Scientist: A tryptophan in a loop marks this site on large ribosomal subunit protein uL13, amid nonpolar side chains, arginines and lysines.

The target sequence is MISLGRKYINAENHILGRLSSYVAKYLLEGYEVYIINSEKVIVTGKWKNLVQYWNHKINERGDWIKGPFYPKRSDKILRRVIAGMLPRNNRGSNALKRLKVYLGVPDELKNIKFEVIDDCIIYNRLNTGRIKEYYTLSAIARQVGGKL

The starting design, a 64-residue minibinder with two helices, is DDDFFLRASRNFERDLRRFMRRYRRKRARGEATEEERLLATVMRMAQGQLDPEMAEILRRLAQQ

The two are predicted to dock like this:
Amino acid sequence: MISLGRKYINAENHILGRLSSYVAKYLLEGYEVYIINSEKVIVTGKWKNLVQYWNHKINERGDWIKGPFYPKRSDKILRRVIAGMLPRNNRGSNALKRLKVYLGVPDELKNIKFEVIDDCIIYNRLNTGRIKEYYTLSAIARQVGGKL
Amino acid sequence: DDDFFLRASRNFERDLRRFMRRYRRKRARGEATEEERLLATVMRMAQGQLDPEMAEILRRLAQQ
């Protein structure tokens, strides 16, 4: 049985969906989990499909929604994805309370050695040839929430 | 351990459907925020990341 402990994870270069699955596992095992560099987490997929979905609203003026929204929300987005992988009950809710997600590296954590989860690293997956395009979460947030 | 990722994927699929249903209702009432639109986009992208990789994991598990 895994008792109380802390996991310090650097999200940089981790594939979003896979990272979130591992973090959900750790939370349910009883770990407190701290995630830094949430804006540098990786999302795979074709840019056209992403932009097309965002611009599908026919009834709005112009093709783009203006607003300053990108890395400031990456921590909330990652947290929300992780929350969706937890059971919808008190166990899942209590597990989510053990999660802290940050943009960049907060000063109070600058001296902590953060680990990576090899199975989640985008570069370990490129050799399969299945991944054609990938982007950081901040890059997507800037494009989707920003203006052109 | 091995079936955890399957349960996480199923949880996420259910959560995404519920979120998208609520989001579409809010959007129809003009109440959806830019943050909710971005989240909807990212969650759909994360779904795509789970489907290909999770299918591979399940395929390998089925061969054992």

What happens with Q49R and L58Y together?

Colleague: All structures and binding outcomes here are computed predictions, not measurements. In binder helix 2, Q49 lies against target I15 and V43 and hydrogen-bonds to the backbone of G17 and I42, while L58 has no lasting contact. The pair gives a better predicted binder, which becomes the working design. R49 only grazes target T44, and Y58 stays clear. Elsewhere, binder E34 takes over the salt bridge to target R73 from E35, which pairs with target K76. That rearrangement may help, but neither edit can be credited alone.

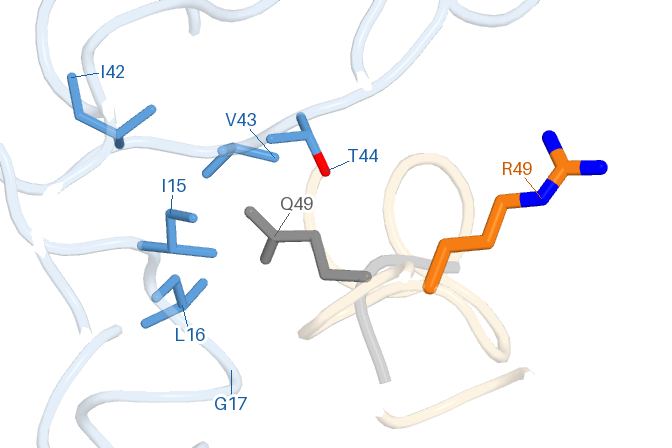
Q49R near target I15, G17, I42, V43 and T44, with the old side chain gray, the new one orange and target residues blue. In every panel, a dashed line is a polar contact in that particular model; some don't hold up in repeat predictions, and the text doesn't count them.

Scientist: And F4M, in helix 1?

Colleague: F4 rests on target A24, K25 and L28. The edited design is a poorer predicted binder. M4 retains only K25, and binder F12 loses target V81. A flexible methionine probably covers this helical surface less well than a broad ring.

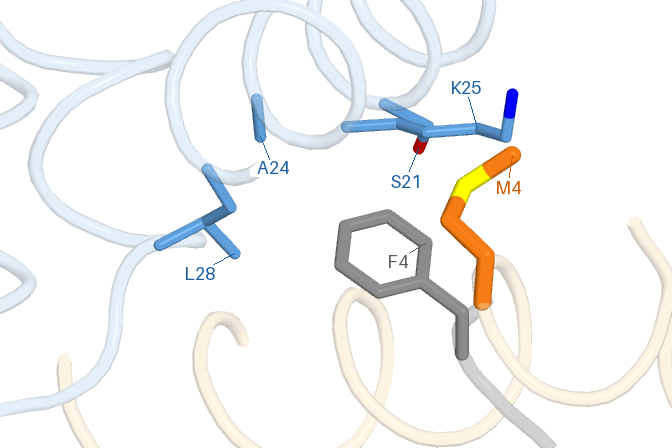
F4M beside target S21, A24, K25 and L28.

Scientist: What does G48A do in helix 2?

Colleague: G48 makes no regular contact with the target. Alanine gives a poorer predicted binder. It makes none either, while binder Y23 gains a hydrogen bond to target Y53 and binder E34 loses its bridge to R73. Alanine usually favors helices, so the cause is unclear.

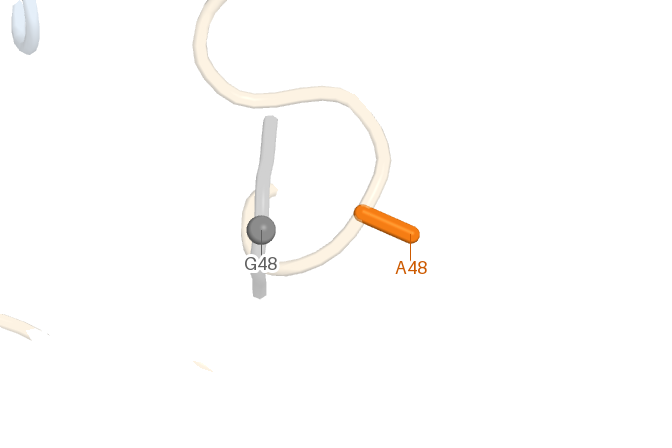
G48A, with no target residue near enough to draw.

Scientist: How about Q47M, next door?

Colleague: Q47 also stays off the target. This design is a poorer predicted binder. M47 finds no partner, and the salt bridges from binder E34 and E35 to target R73 and K76 disappear, although binder V42 and A46 regain some packing. Any effect seems indirect.

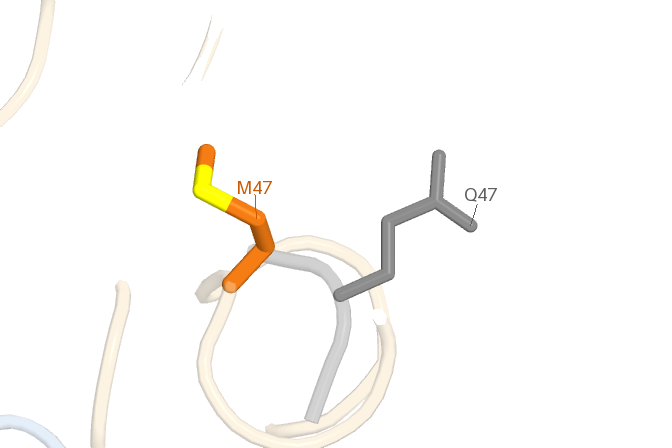
Q47M, with no target residue within drawing range.

Scientist: What about M54T, further along helix 2?

Colleague: M54 leans on target R18. With threonine, the design is a poorer predicted binder. That contact goes, perhaps because threonine is too short to lie along the arginine's carbon chain. Its branching also suits helices less well.

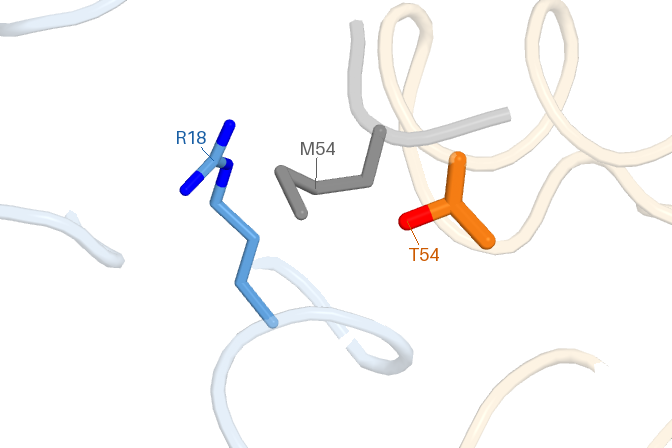
M54T beside target R18.

Scientist: Suppose E34L and D51Q come together.

Colleague: Both are in helix 2. E34 touches target I65 and pairs with R73, while D51 touches target G17 and pairs with R18. The result is about equally good as a predicted binder, so the working design stays. L34 meets target L148, Q51 disengages, and the binder shifts, loosening the packing of its F4 and F5. A new salt bridge from binder E56 to target R18 may help offset the losses.

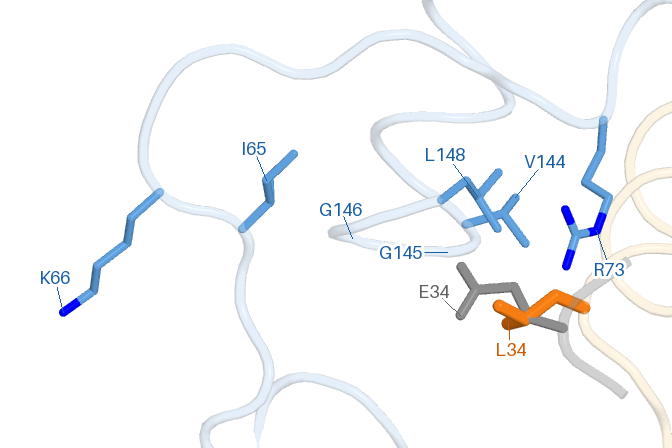
E34L among target I65, K66, R73 and L148.

Scientist: What comes of P52A?

Colleague: P52, inside helix 2, sits against target I131. Alanine makes a better predicted binder, and the edit joins the working design. A52 has no persistent contact, and other contacts vanish too, including binder F5 with target Y22, so the interface doesn't explain the gain. Proline cannot donate a backbone hydrogen bond, and replacing it plausibly steadies the helix.

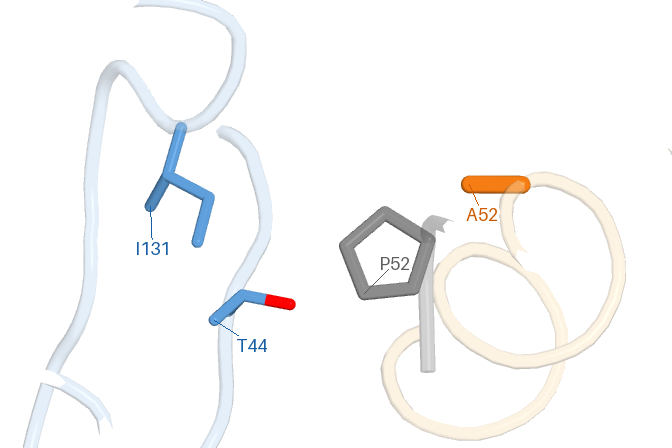
P52A near target T44 and I131.

Scientist: And R14A, back in helix 1?

Colleague: R14 has no settled partner on the target. The design comes out a poorer predicted binder. A14 has no partner either, and binder F5 regains target Y22, which leaves the decline unexplained.

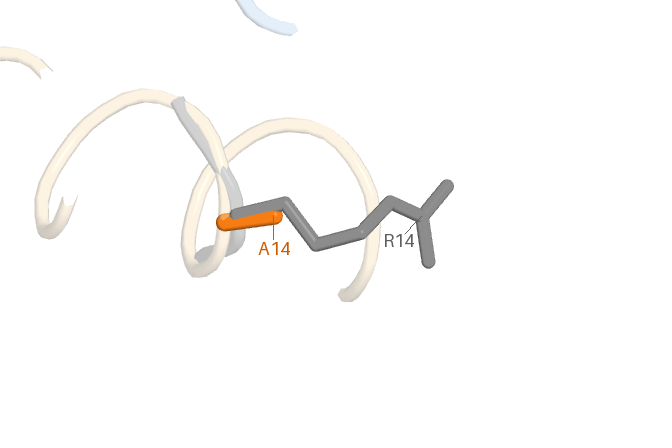
R14A, with no target residue close enough to show.

Scientist: How does E34R fare alongside L50S?

Colleague: E34 now forms salt bridges with target K66 and R73, and L50, also in helix 2, covers target G17. Together the edits give a far poorer predicted binder. R34 instead lies against target Y70 and hydrogen-bonds to it, while S50 loses touch. Reversing a charge beside basic residues could hurt, as could uncovering the glycine, but the effects can't be separated.

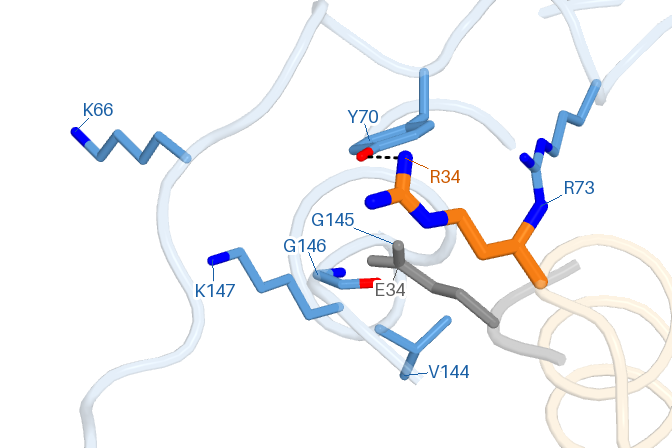
E34R near target K66, Y70, R73 and K147.

Scientist: What about E53L?

Colleague: From helix 2, E53 makes a salt bridge to target R18. Leucine yields a much poorer predicted binder. L53 has no stable contact, and a bridge gained between binder D1 and target K25 doesn't make up for it. The likely cost is removing a negative charge beside the target's arginines.

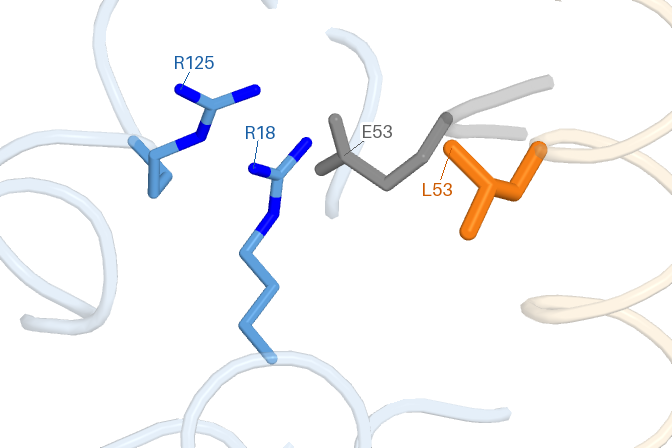
E53L beside target R18 and R125.

Scientist: What does Q47M do on the present working design?

Colleague: Q47 still has no lasting target contact. This time the design is a far better predicted binder, and the edit is carried forward. M47 stays off the target and binder E34 loses its bridge to R73, so contacts offer no explanation. Only P52A distinguishes this from the earlier Q47M design. Perhaps removing the proline changes how the helix accommodates methionine.

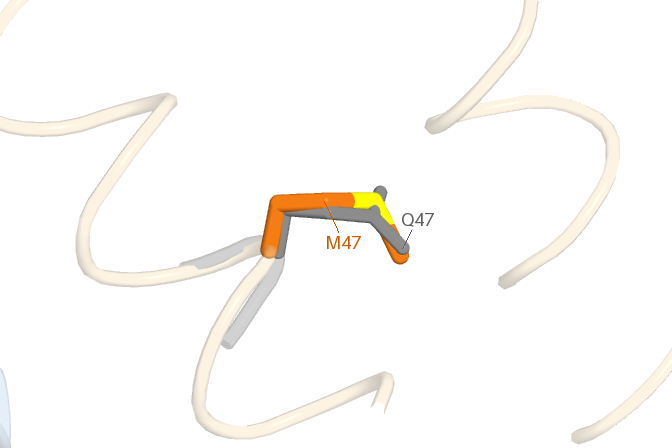
Q47M, with no target residue near enough to appear.

Scientist: And F5S, in helix 1?

Colleague: F5 presses against target R18 and S21. Serine makes this a far poorer predicted binder. The design can't be placed reliably on the target, so its contacts are unknown. A small polar group presumably can't replace the ring's packing surface.

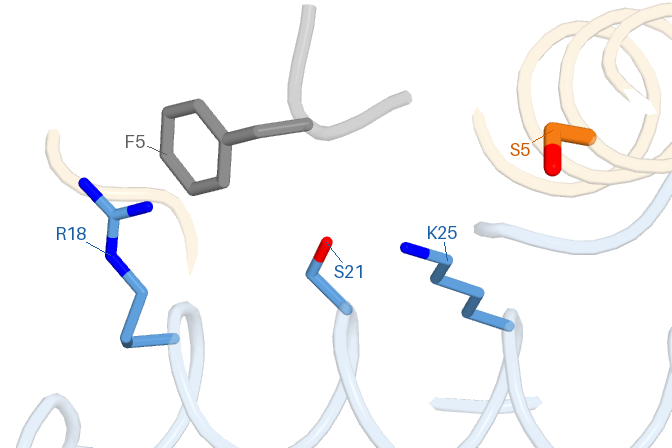
F5S laid onto the earlier design's pose, near target R18, S21 and K25.

Scientist: What happens with M45R?

Colleague: M45 reaches from helix 2 to target V43, G45, I140 and the loop tryptophan, W47. The result is a much poorer predicted binder, with no dependable bound arrangement. Burying a charge among these largely nonpolar residues is probably costly.

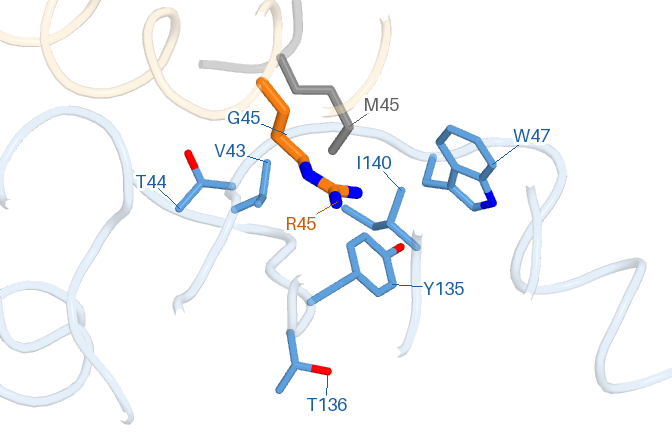
M45R superimposed on the earlier design's pose, among target V43, G45, W47 and I140.

Scientist: How about A8I?

Colleague: A8, in helix 1, touches target M85. Isoleucine gives a poorer predicted binder. I8 keeps M85 and adds target S21, but binder F4 loses target A24. The extra bulk may lift the ring that sits a helical turn away.

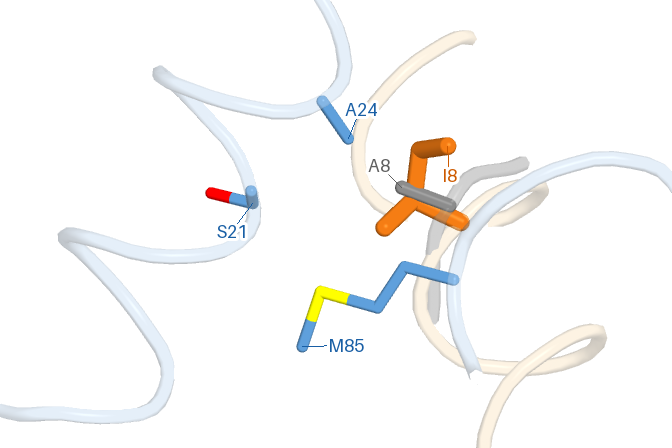
A8I beside target S21, A24 and M85.

Scientist: What does L39N do?

Colleague: L39, in helix 2, nestles against target I77 and R80. The design becomes a far poorer predicted binder, and its position on the target is uncertain. Leucine suits isoleucine and the carbon stem of arginine, whereas an amide there would likely shed water without finding good hydrogen bonds.

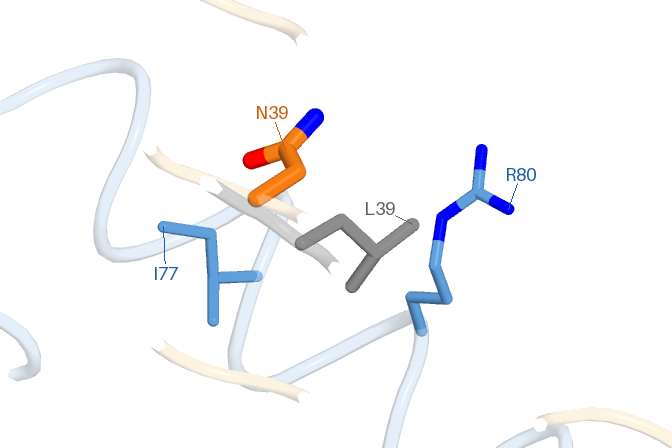
L39N beside target I77 and R80.

Scientist: And F12N with M43D?

Colleague: F12, in helix 1, covers target V81, G84 and M85, and its backbone hydrogen-bonds to that of G84. M43, in helix 2, just brushes target R80 and V81. This pair produces a far poorer predicted binder, with no trustworthy placement. Losing the ring and putting a charge near V81 are both plausible causes, and neither is isolated.

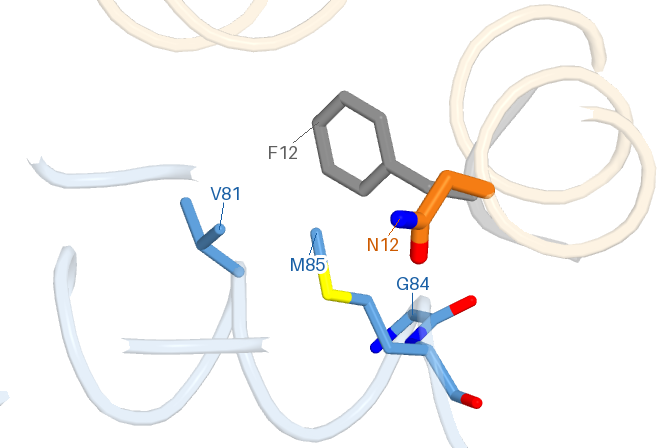
F12N laid onto the earlier design's pose, beside target V81, G84 and M85.

Scientist: What about F5D?

Colleague: F5 lies on target R18 and S21, as before. Aspartate gives a much poorer predicted binder, for which no convincing complex emerges. An acid might in principle pair with the arginine, but taken with serine, this suggests the position needs bulk and nonpolar surface.

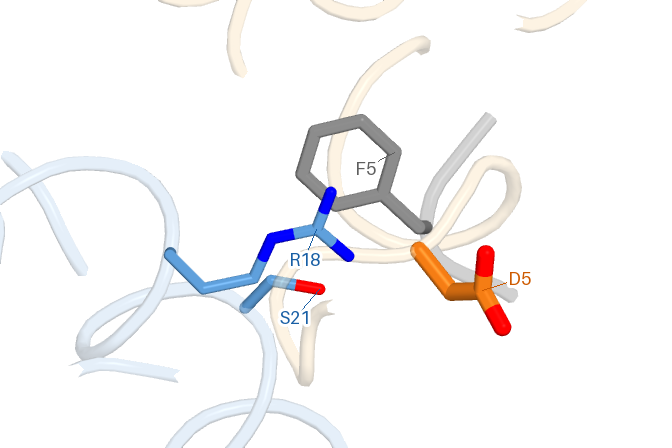
F5D superimposed on the earlier design's pose, near target R18 and S21.

Scientist: How does E53Y turn out?

Colleague: In the working design, E53 forms salt bridges with target R18 and R125. Tyrosine makes a poorer predicted binder. Its ring lies against the same arginines, but the charge pairing is gone. That remaining packing may be why the setback is milder than with leucine, though the two edits start from different working designs.

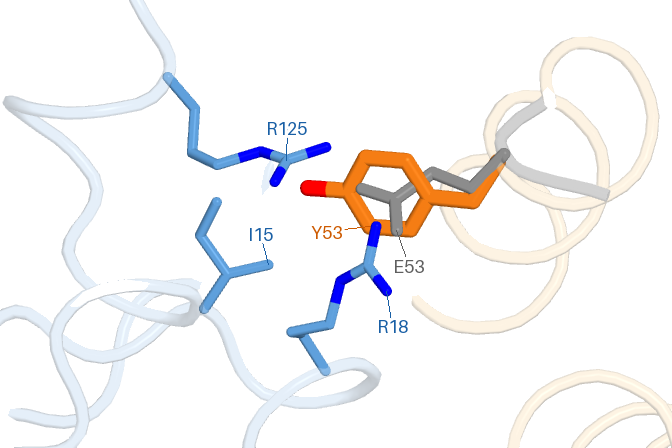
E53Y among target I15, R18 and R125.

Scientist: Which design is best overall?

Colleague: The one carrying Q47M, Q49R, P52A and L58Y. It is a far better predicted binder than the start, with a confidently modelled interface. Among its edited residues, only R49 steadily touches the target, at T44 and I131, so much of the gain may arise within the binder.

Its sequence is DDDFFLRASRNFERDLRRFMRRYRRKRARGEATEEERLLATVMRMAMGRLDAEMAEIYRRLAQQ

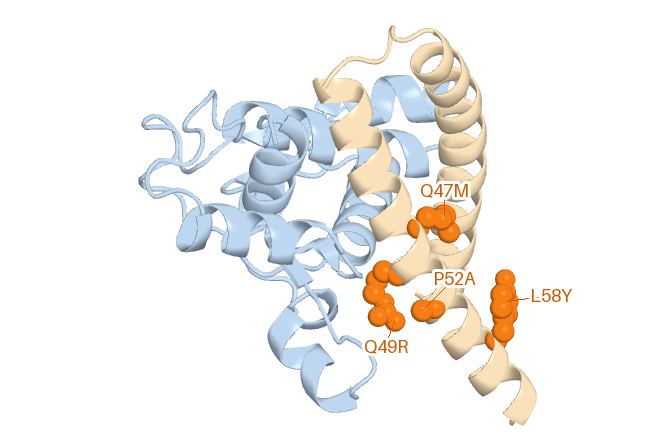
The whole final complex, with the target pale blue, the binder pale orange and side chains that differ from the start as orange spheres.

Scientist: So what does this target want from a binder?

Colleague: The predictions favor nonpolar packing from both helices. On helix 1, that means aromatic rings at F4, against target A24, K25 and L28, and at F5, against target R18 and S21, with a small A8 beside target M85. On helix 2, they favor L39 against target I77 and R80, and M45 by target W47. Binder F12 and L50 look worth keeping, though each changes only in a paired edit. Binder L38 and V42 extend the modelled nonpolar face, and D15 pairs with target R80, but no edit tests them.

They also favor an acid at binder position 53, facing target R18 and R125, and alanine over proline at 52, with methionine at 47 helping only once that alanine is present. They disfavor polar or charged replacements at binder positions 5, 39 and 45, extra bulk at 8, and loss of the charge at 53. They also prefer binder R14 and G48 to alanine, so a position away from the target is not necessarily free to change.